# Side-chain changes in a minibinder against an AlkB-like protein

The starting design was a 65-residue minibinder directed at an alpha-ketoglutarate-dependent dioxygenase AlkB-like domain-containing protein from Rhabditida. All structures and binding outcomes below were computed, and none was measured.

Target sequence: MKRLRYEKSHWDDAIHLYREREQRKWSPANEIVIQRIRDASFPPDAQHLTYVHILDLHKDGVIKPHIDSIRYCGDVITGVCLLSDAVMRLRHKDRKNELIVDLMLPRRCLYRMGEEGRYEFTHEVLSNEESMFNGQRVEKTRRISIICRDLPHPEHQAEAAAIKMKPIPEAA

Starting design: MLKVKIKTIDIKDSDSSEEDEFDKKYFSDDDDDDDDNFDDSEILEKLIVLSLRNYIFKEIEIEII

Computed backbone of the complex, before any changes:
């Protein structure tokens, strides 16, 4: 049998055993669903990224601690969790062993990350082996995330273009 | 102070077996498949619709002092 086409990890990659796509056009039924996600994420009339990021994480995959690049995402990251429960861990970037928050993300939940959670805390999705919440196992299997991101601030877009930086695939 | 807002889908106390069977049929944990459902836009969109069309997002705010 052929292996699934999941990306392999590198030492400096935040995401292991994953694949991703971006999608702008949806069926009429999903335009309604996507709009509900956007309404929960952004003020009316806000400008946000027109594409939706879809991340498929293998059951053995992991999302390591990171902060989404300001060049590719503005103030808000919203994710919808499909297929699997997961534990998301937040750590303050400058006090990583002192300020730690674990969040139970059940299947079909929506989470919205902004303010200090967006900029001052790294976030990760625990591996299945480490997946515990309040002393109880939270089994993680294959997980698909629907991620809606805010528009990057204009000053960061211009700076990114001048540097020719590469996008970093981020999972929230 | 850390403010993290989590909106969960309000899951009605109802049998969602059709949605669970779809998840199992097309999105199993068996990673021996090649050219699977992730590349199939019709199946991926069906996952999203079936998972979320009948659910109401319920906001839960978590604040850490």
């Amino acid at each position: 049998m052929k292996r699934l086409r999941y990306e392999k990890s590198h030492w400096d990659d935040a995401i292991h055993l994953y694949r991703e796509r971006e999608q702008r056009k949806w069926s009429p039924a999903n335009e309604i669903v996507i709009q509900r996600i956007r309404d929960a994420s952004f003020p009316p009339d806000a400008q946000h990224l027109t594409y939706v990021h879809i991340l498929d994480l293998h059951k053995d995959g992991v999302i390591k601690p990171h902060i989404d690049s300001i060049r590719y995402c503005g103030d808000v990251i919203t994710g919808v969790c499909l297929l699997s429960d997961a534990v998301m861990r937040l750590r303050h970037k400058d006090r990583k062993n002192e300020l730690i928050v674990d969040l139970m993300l059940p299947r079909r939940c929506l989470y919205r990350m902004g303010e200090e959670g967006r900029y001052e805390f790294t976030h990760e999705v625990l591996s299945n082996e480490e997946s515990m919440f309040n002393g109880q196992r939270v089994e993680k299997t294959r997980r698909i995330s629907i991620i809606c991101r805010d528009l990057p601030h204009p000053e960061h877009q211009a700076e990114a273009a001048a540097i020719k930086m590469k996008p970093i695939p981020e999972a929230a | 102070m850390l403010k993290v807002k989590i909106k969960t889908i309000d899951i009605k106390d109802s049998d969602s077996s059709e949605e669970d069977e779809f998840d199992k049929k097309y999105f199993s944990d068996d990673d021996d498949d090649d050219d699977d459902n992730f590349d199939d836009s019709e199946i991926l969109e069906k996952l999203i619709v079936l998972s979320l069309r009948n659910y109401i997002f319920k906001e839960i705010e978590i604040e850490i002092i």

The binder had a strand at each end and two helices separated by an aspartate-rich loop. Its strands lay along target V101, L103, L110 and R112. Its first helix formed salt bridges with target R107 and R108, and the loop placed F27 against target L83 and I144, and F38 against target R19, E20, R21, I54 and D56. The second helix ran from target R21 past W26 and N30 to V33 and V80. Each trial made one or two mutations in the running best, initially this design.

## The second strand and acidic segments

In trial 1, I56Y scored about level with the starting design. Binder I56, in the second strand, had only grazed target R36, and the tyrosine found no lasting partner, so little was exchanged. The mutation was not kept.

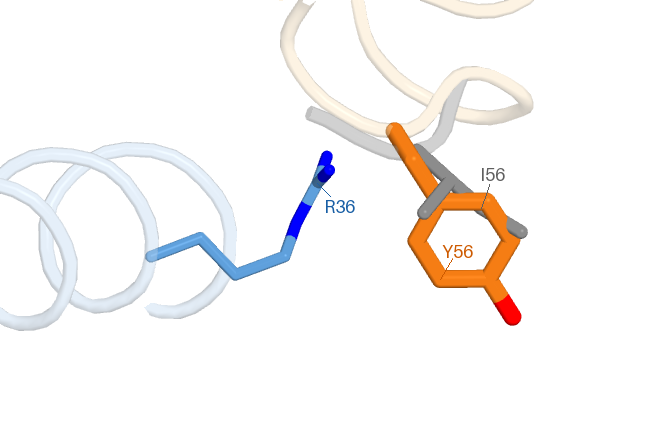
The I56Y site near target R36, with the old side chain in gray, the new one in orange and target residues in blue. Only one of the repeated predictions is pictured each time, with dashes for its possible hydrogen bonds; the text counts only contacts that most of the models share.

D20Q/D32I, in trial 2, also left the predicted likelihood of binding about the same and was set aside. Neutralizing binder D20 removed its salt bridges to target R107 and R108, while I32 gained a backbone hydrogen bond to target R5. The pose shifted and binder D15 took up both arginines, which may have compensated.

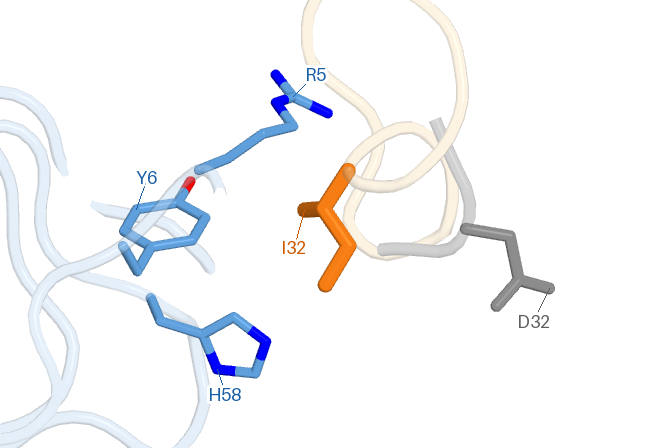
D32I near target R5, Y6 and H58, with the old binder overlaid on the new pose.

Trial 3 tested D36E, which scored on a par with the running best and was not retained. The longer acid lost this loop position's salt bridge to target R19, while the backbone of binder D35 gained a hydrogen bond to that arginine. The bridge appeared dispensable.

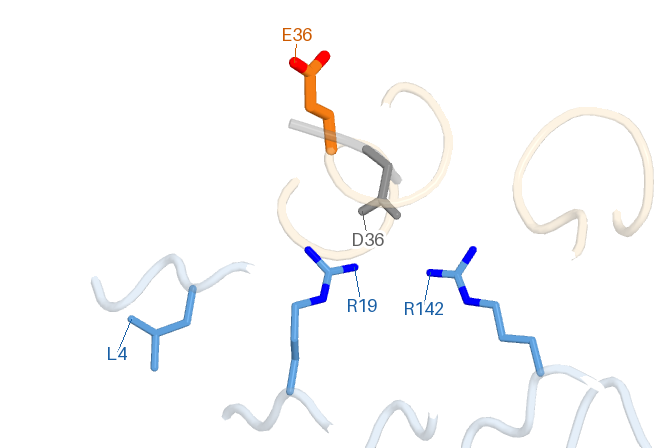
D36E with target L4, R19 and R142.

The L47Q/Y55H design of trial 4 was less likely to bind, by the model. Binder L47 had rested against target L82 and L83, and Y55 had hydrogen-bonded to target R36 and R108. Glutamine is a polar substitute for leucine and histidine is shorter than tyrosine, but the variant could not be placed reliably, so neither its contacts nor the responsible mutation could be established.

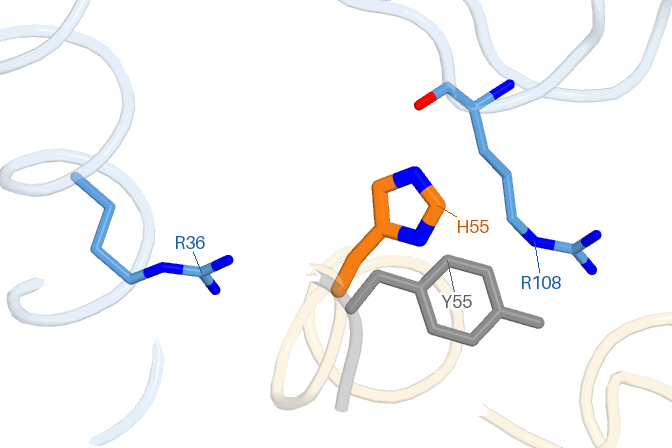
Y55H with target R36 and R108.

With K58L, trial 5 scored far above the starting design and became the running best. The lysine, in the binder's second strand, had made no stable contact. The leucine lay against target C109 and Y111, and its backbone hydrogen-bonded with target L110 and R112. A nonpolar side chain probably suited this surface and helped the strand pair with the target's. The pose shifted too: binder L2 and V4 reached target L99 and V101, and binder D13 bridged to target R36, while binder Y55 gave up its hydrogen bonds.

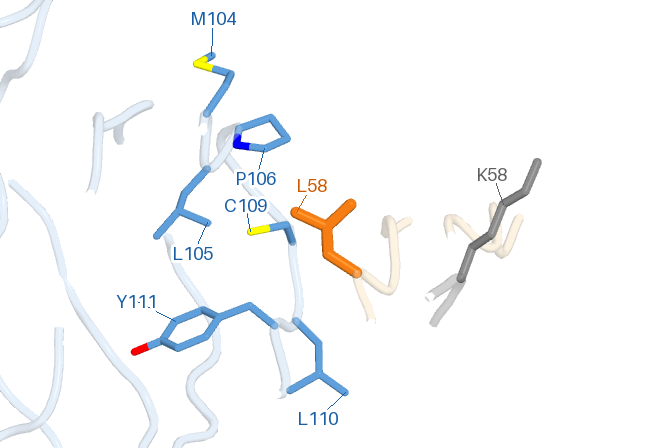
K58L near target P106, C109, L110 and Y111, with the old binder overlaid on the new pose.

## The loop and second helix

F27H, in trial 6, scored below the new running best. The binder's phenylalanine had covered target L83 and I144. Histidine kept L83 and hydrogen-bonded to target T141, but left I144 to binder Y26. The smaller, more polar ring was probably a poorer match for this hydrophobic patch.

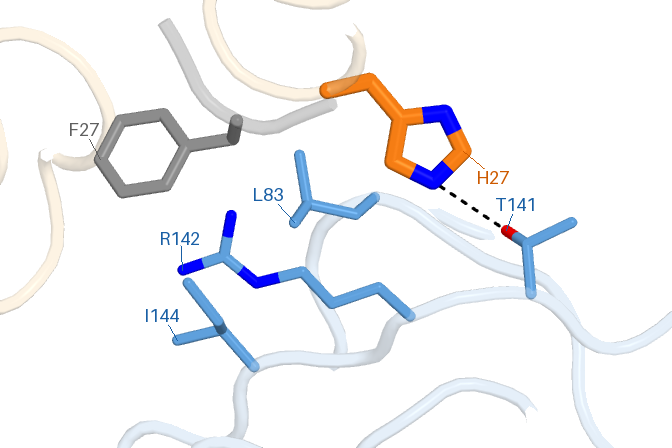
F27H with target L83, T141, R142 and I144.

Trial 7 combined M1F/D33Q and made no appreciable difference to the prediction. Binder M1 had only brushed target L99, and the phenylalanine held no contact. Loop position 33 stayed unengaged as either aspartate or glutamine. The pair was not carried forward.

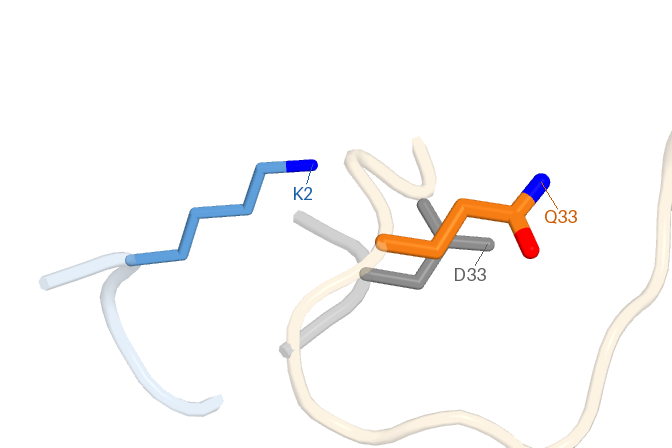
D33Q near target K2.

In trial 8, L52D made the design less likely to bind, by the model. Binder L52, in the second helix, had sat against target V33, I37 and V80. Aspartate kept only V33 of these and formed a salt bridge with target R36, which lost its bridge to binder D13. The new charge pair apparently did not repay the lost hydrophobic contact.

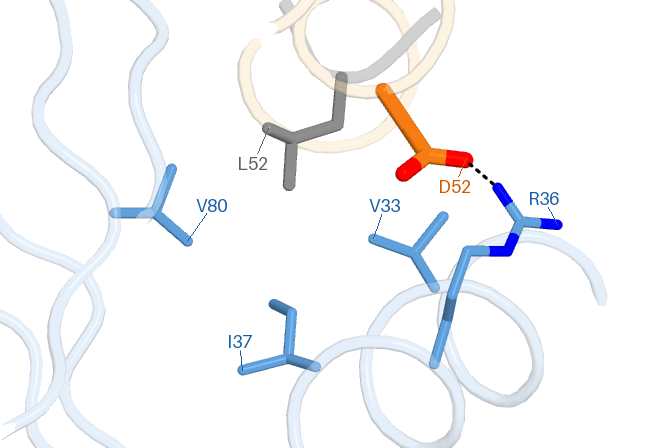
L52D with target V33, R36, I37 and V80.

Trial 9, S28F/L52G, likewise scored below the running best. Binder F28 traded the serine's backbone hydrogen bond to target R142 for contact with target L83 and T141. G52 kept a backbone hydrogen bond to target R36 but had no side chain to offer V33, I37 and V80. That loss agreed with trial 8, although the two mutations were not separated.

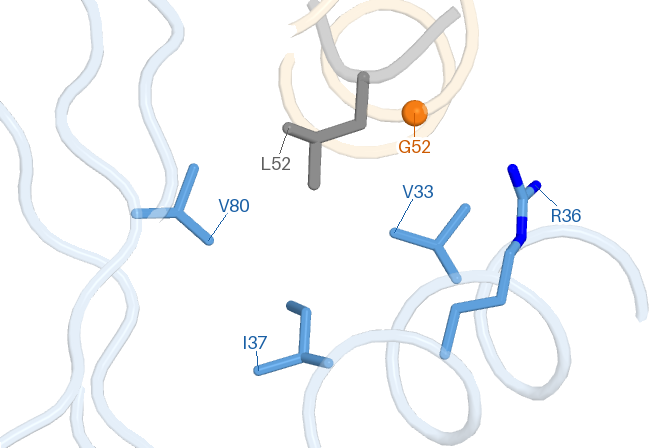
L52G with target V33, R36, I37 and V80.

E45K/F57G scored far below the running best in trial 10. Binder E45 had rested on target W26 and hydrogen-bonded to Q23, S27 and N30, while binder F57 had lain against target A40, L110 and R112. One mutation reversed a charge and the other removed a ring from the strand. The model gave no dependable placement, and either could have been responsible.

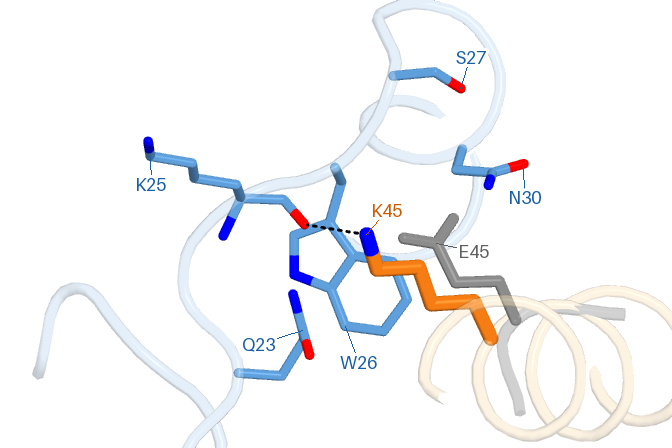
E45K with target Q23, K25, W26, S27 and N30.

For I48L, in trial 11, the predicted outcome was essentially unchanged, and the isoleucine stayed. Leucine preserved this helix position's contacts with target W26, N30 and I146 and added V33, though binder S41 and L44 lost hold of target R21. The site seemed to accept either isomer.

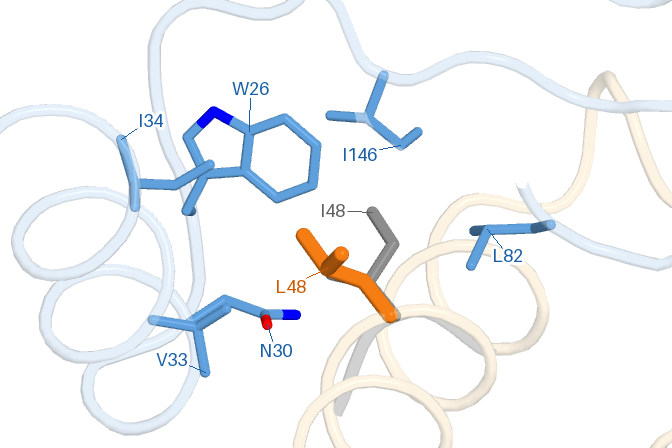
I48L with target W26, N30, V33 and I146.

The D23W/F38D design of trial 12 was far less likely to bind, by the model. Binder W23 still touched target L83 but could not keep the aspartate's salt bridge to R107. Binder D38 retained none of the phenylalanine's contacts with target R19, E20, R21, I54 and D56, and binder S41 and L44 also left R21. Putting an acid in place of a ring near target E20 and D56 was a plausible cause, but it was not tested alone.

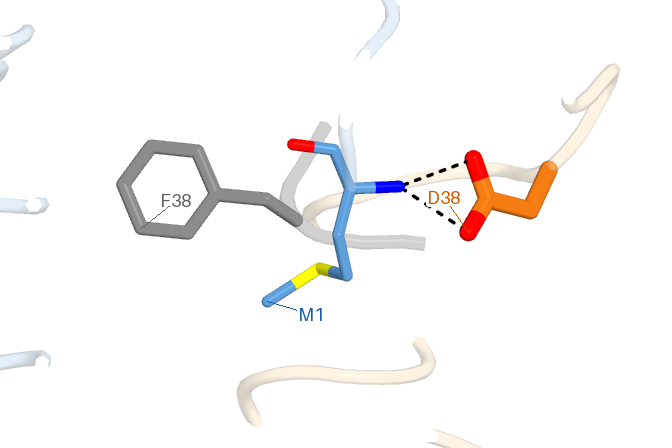
F38D near target M1, with the old binder overlaid on the new pose.

Trial 13 introduced E45R by itself and scored below the running best. The arginine still lay on target W26 but made none of the glutamate's hydrogen bonds to Q23, S27 and N30. A carboxylate accepts hydrogen bonds whereas arginine donates them, which suggested that this target loop and helix end preferred an acceptor.

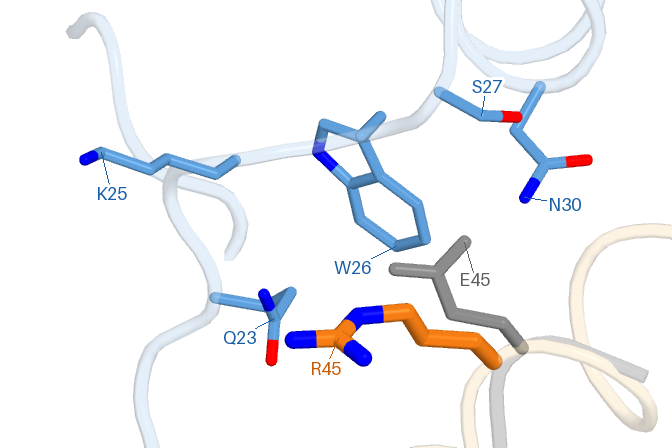
E45R with target Q23, W26, S27 and N30.

In trial 14, D20A/I48L was less likely to bind, by the model. Binder A20 replaced the salt bridges to target R107 and R108 with a backbone hydrogen bond to R108, binder E19 lost its own bridge, and binder K24 came close to the like-charged R107. L48 contacted target W26, N30, V33 and I34 but no longer I146. Because I48L alone had been neutral, D20A was the likelier cause. Unlike in trial 2, no other acid stepped in.

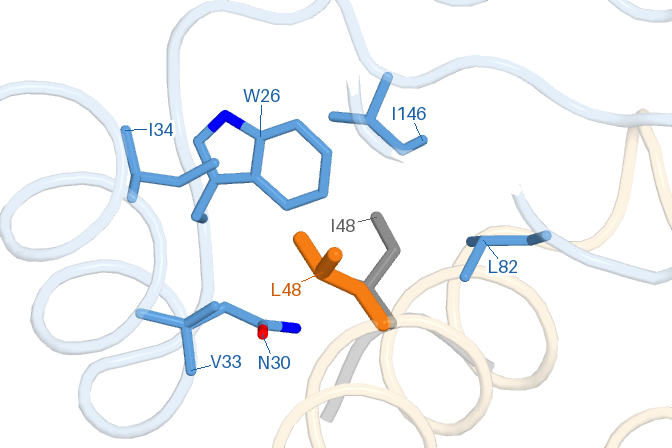
I48L with target W26, N30, V33, I34 and I146.

## The strands and helix contacts

L2F/L44I, in trial 15, scored below the running best. In the binder's first strand, F2 kept target L99 and exchanged F121 for V101. In the second helix, I44 barely reached target R21 and I54, which the leucine had contacted fully. Branching close to the backbone may have limited its reach, but the cost could not be assigned to one mutation.

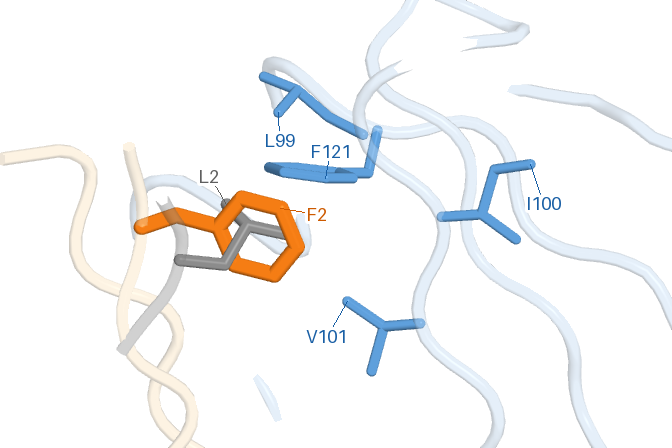
L2F with target L99, V101 and F121.

Trial 16 used L44F/Y55W and was also less likely to bind, by the model. Binder F44 kept target R21 and I54 and added W26, I144 and I146, while W55 matched the tyrosine's contacts with target R36 and L110. These contacts did not explain the decline. Binder V49 did leave target A29 and N30, so the added bulk may have disturbed the helix.

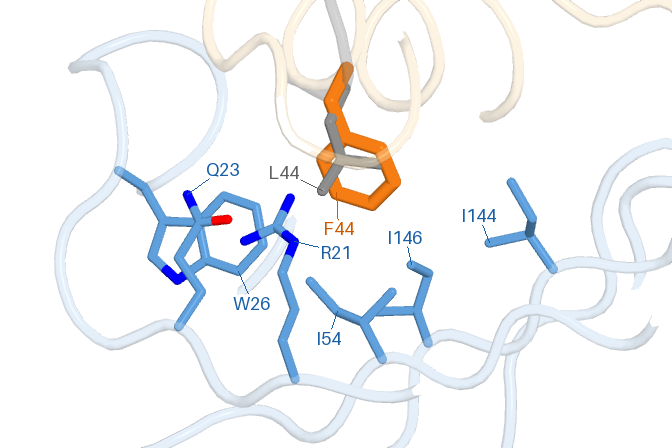
L44F with target R21, W26, I54, I144 and I146.

The F27M/E45Y pair of trial 17 scored far below the running best. Binder M27 held target L83 but lost I144. Y45 lay against target Q23, W26 and N30 and still made hydrogen bonds, including one to the backbone of target K25, but lost those to S27. Both positions had been sensitive to single mutations, so both may have contributed.

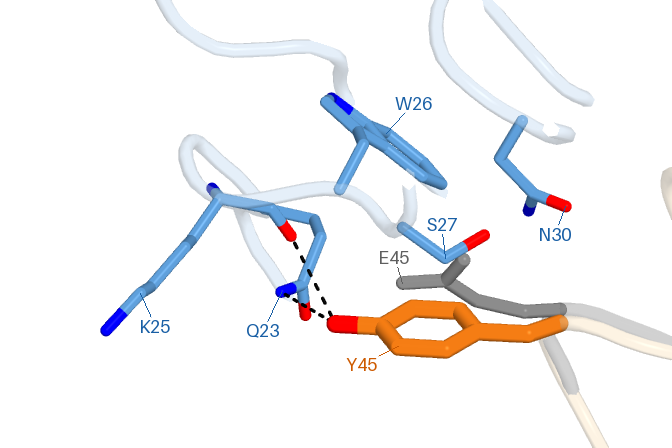
E45Y with target Q23, K25, W26, S27 and N30.

L58I, in trial 18, was about as likely to bind as the running best, by the model, and leucine was retained. The isoleucine preserved the contacts with target C109 and Y111 and the backbone pairing with L110 and R112, and also touched P106. Aliphatic character appeared to matter more here than the branching pattern.

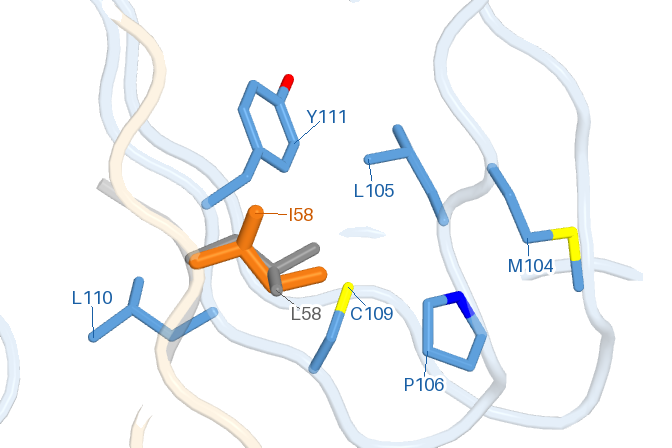
L58I with target P106, C109, L110 and Y111.

In trial 19, D33Q/L52M scored above the running best and replaced it. Binder Q33 made only glancing contact with target K2 and R5. M52 kept the leucine's contacts with target V33, I37 and V80 but not its backbone hydrogen bond to R36, and binder E45 settled against target N30. D33Q had shown no benefit alongside M1F, which hinted that the flexible methionine fitted this patch better. However, L52M was not tested alone, and the contacts did not clearly explain the gain.

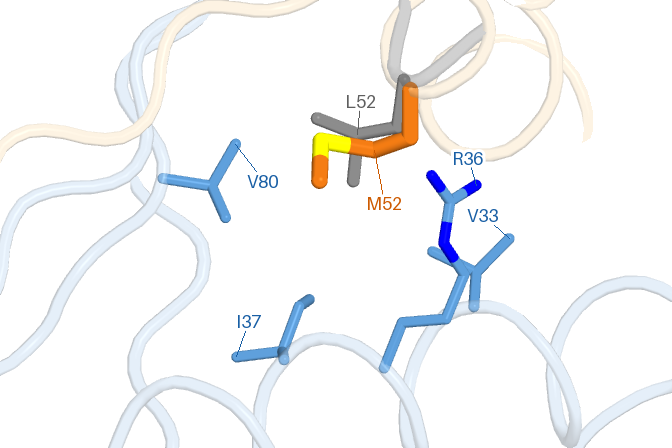
L52M with target V33, R36, I37 and V80.

## The resulting interface

The best design overall carried D33Q/L52M/K58L. It scored far above the starting design, and its interface was predicted with confidence.

Final design: MLKVKIKTIDIKDSDSSEEDEFDKKYFSDDDDQDDDNFDDSEILEKLIVLSMRNYIFLEIEIEII

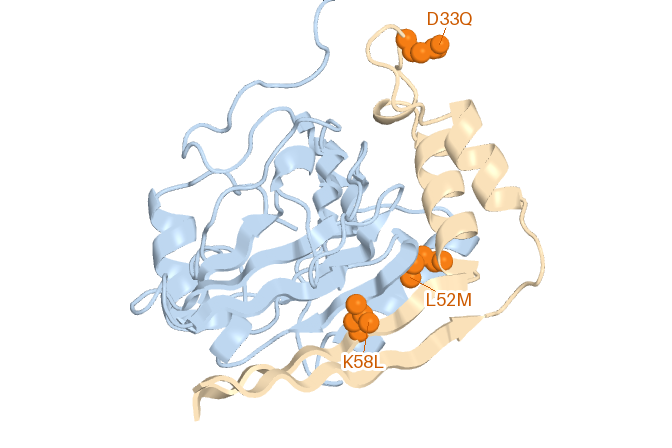
The whole final complex, with the target in pale blue, the binder in pale orange and side chains that differ from the start as orange spheres.

The predictions favored a binder strand paired with the target backbone from R108 to R112, with leucine or isoleucine rather than lysine at binder position 58, facing target C109 and Y111. In the second helix they favored methionine or leucine at 52 against target V33, I37 and V80, and isoleucine or leucine at 48 against target W26 and I146. Glutamate at binder position 45 was preferred for its hydrogen bonds to target Q23, S27 and N30, and phenylalanine at 27 for covering target L83 and I144.

Evidence from paired mutations, which was less certain, favored keeping binder F38, L44, L47, Y55 and F57, along with acids facing target R107 and R108. Binder positions 1, 33, 36 and 56 tolerated the substitutions tried. The predictions disfavored a positive charge at binder position 45, aspartate or glycine at 52, and replacing the phenylalanine at 27 or 38. Neither a new salt bridge nor a bulkier side chain was enough in itself to improve predicted binding.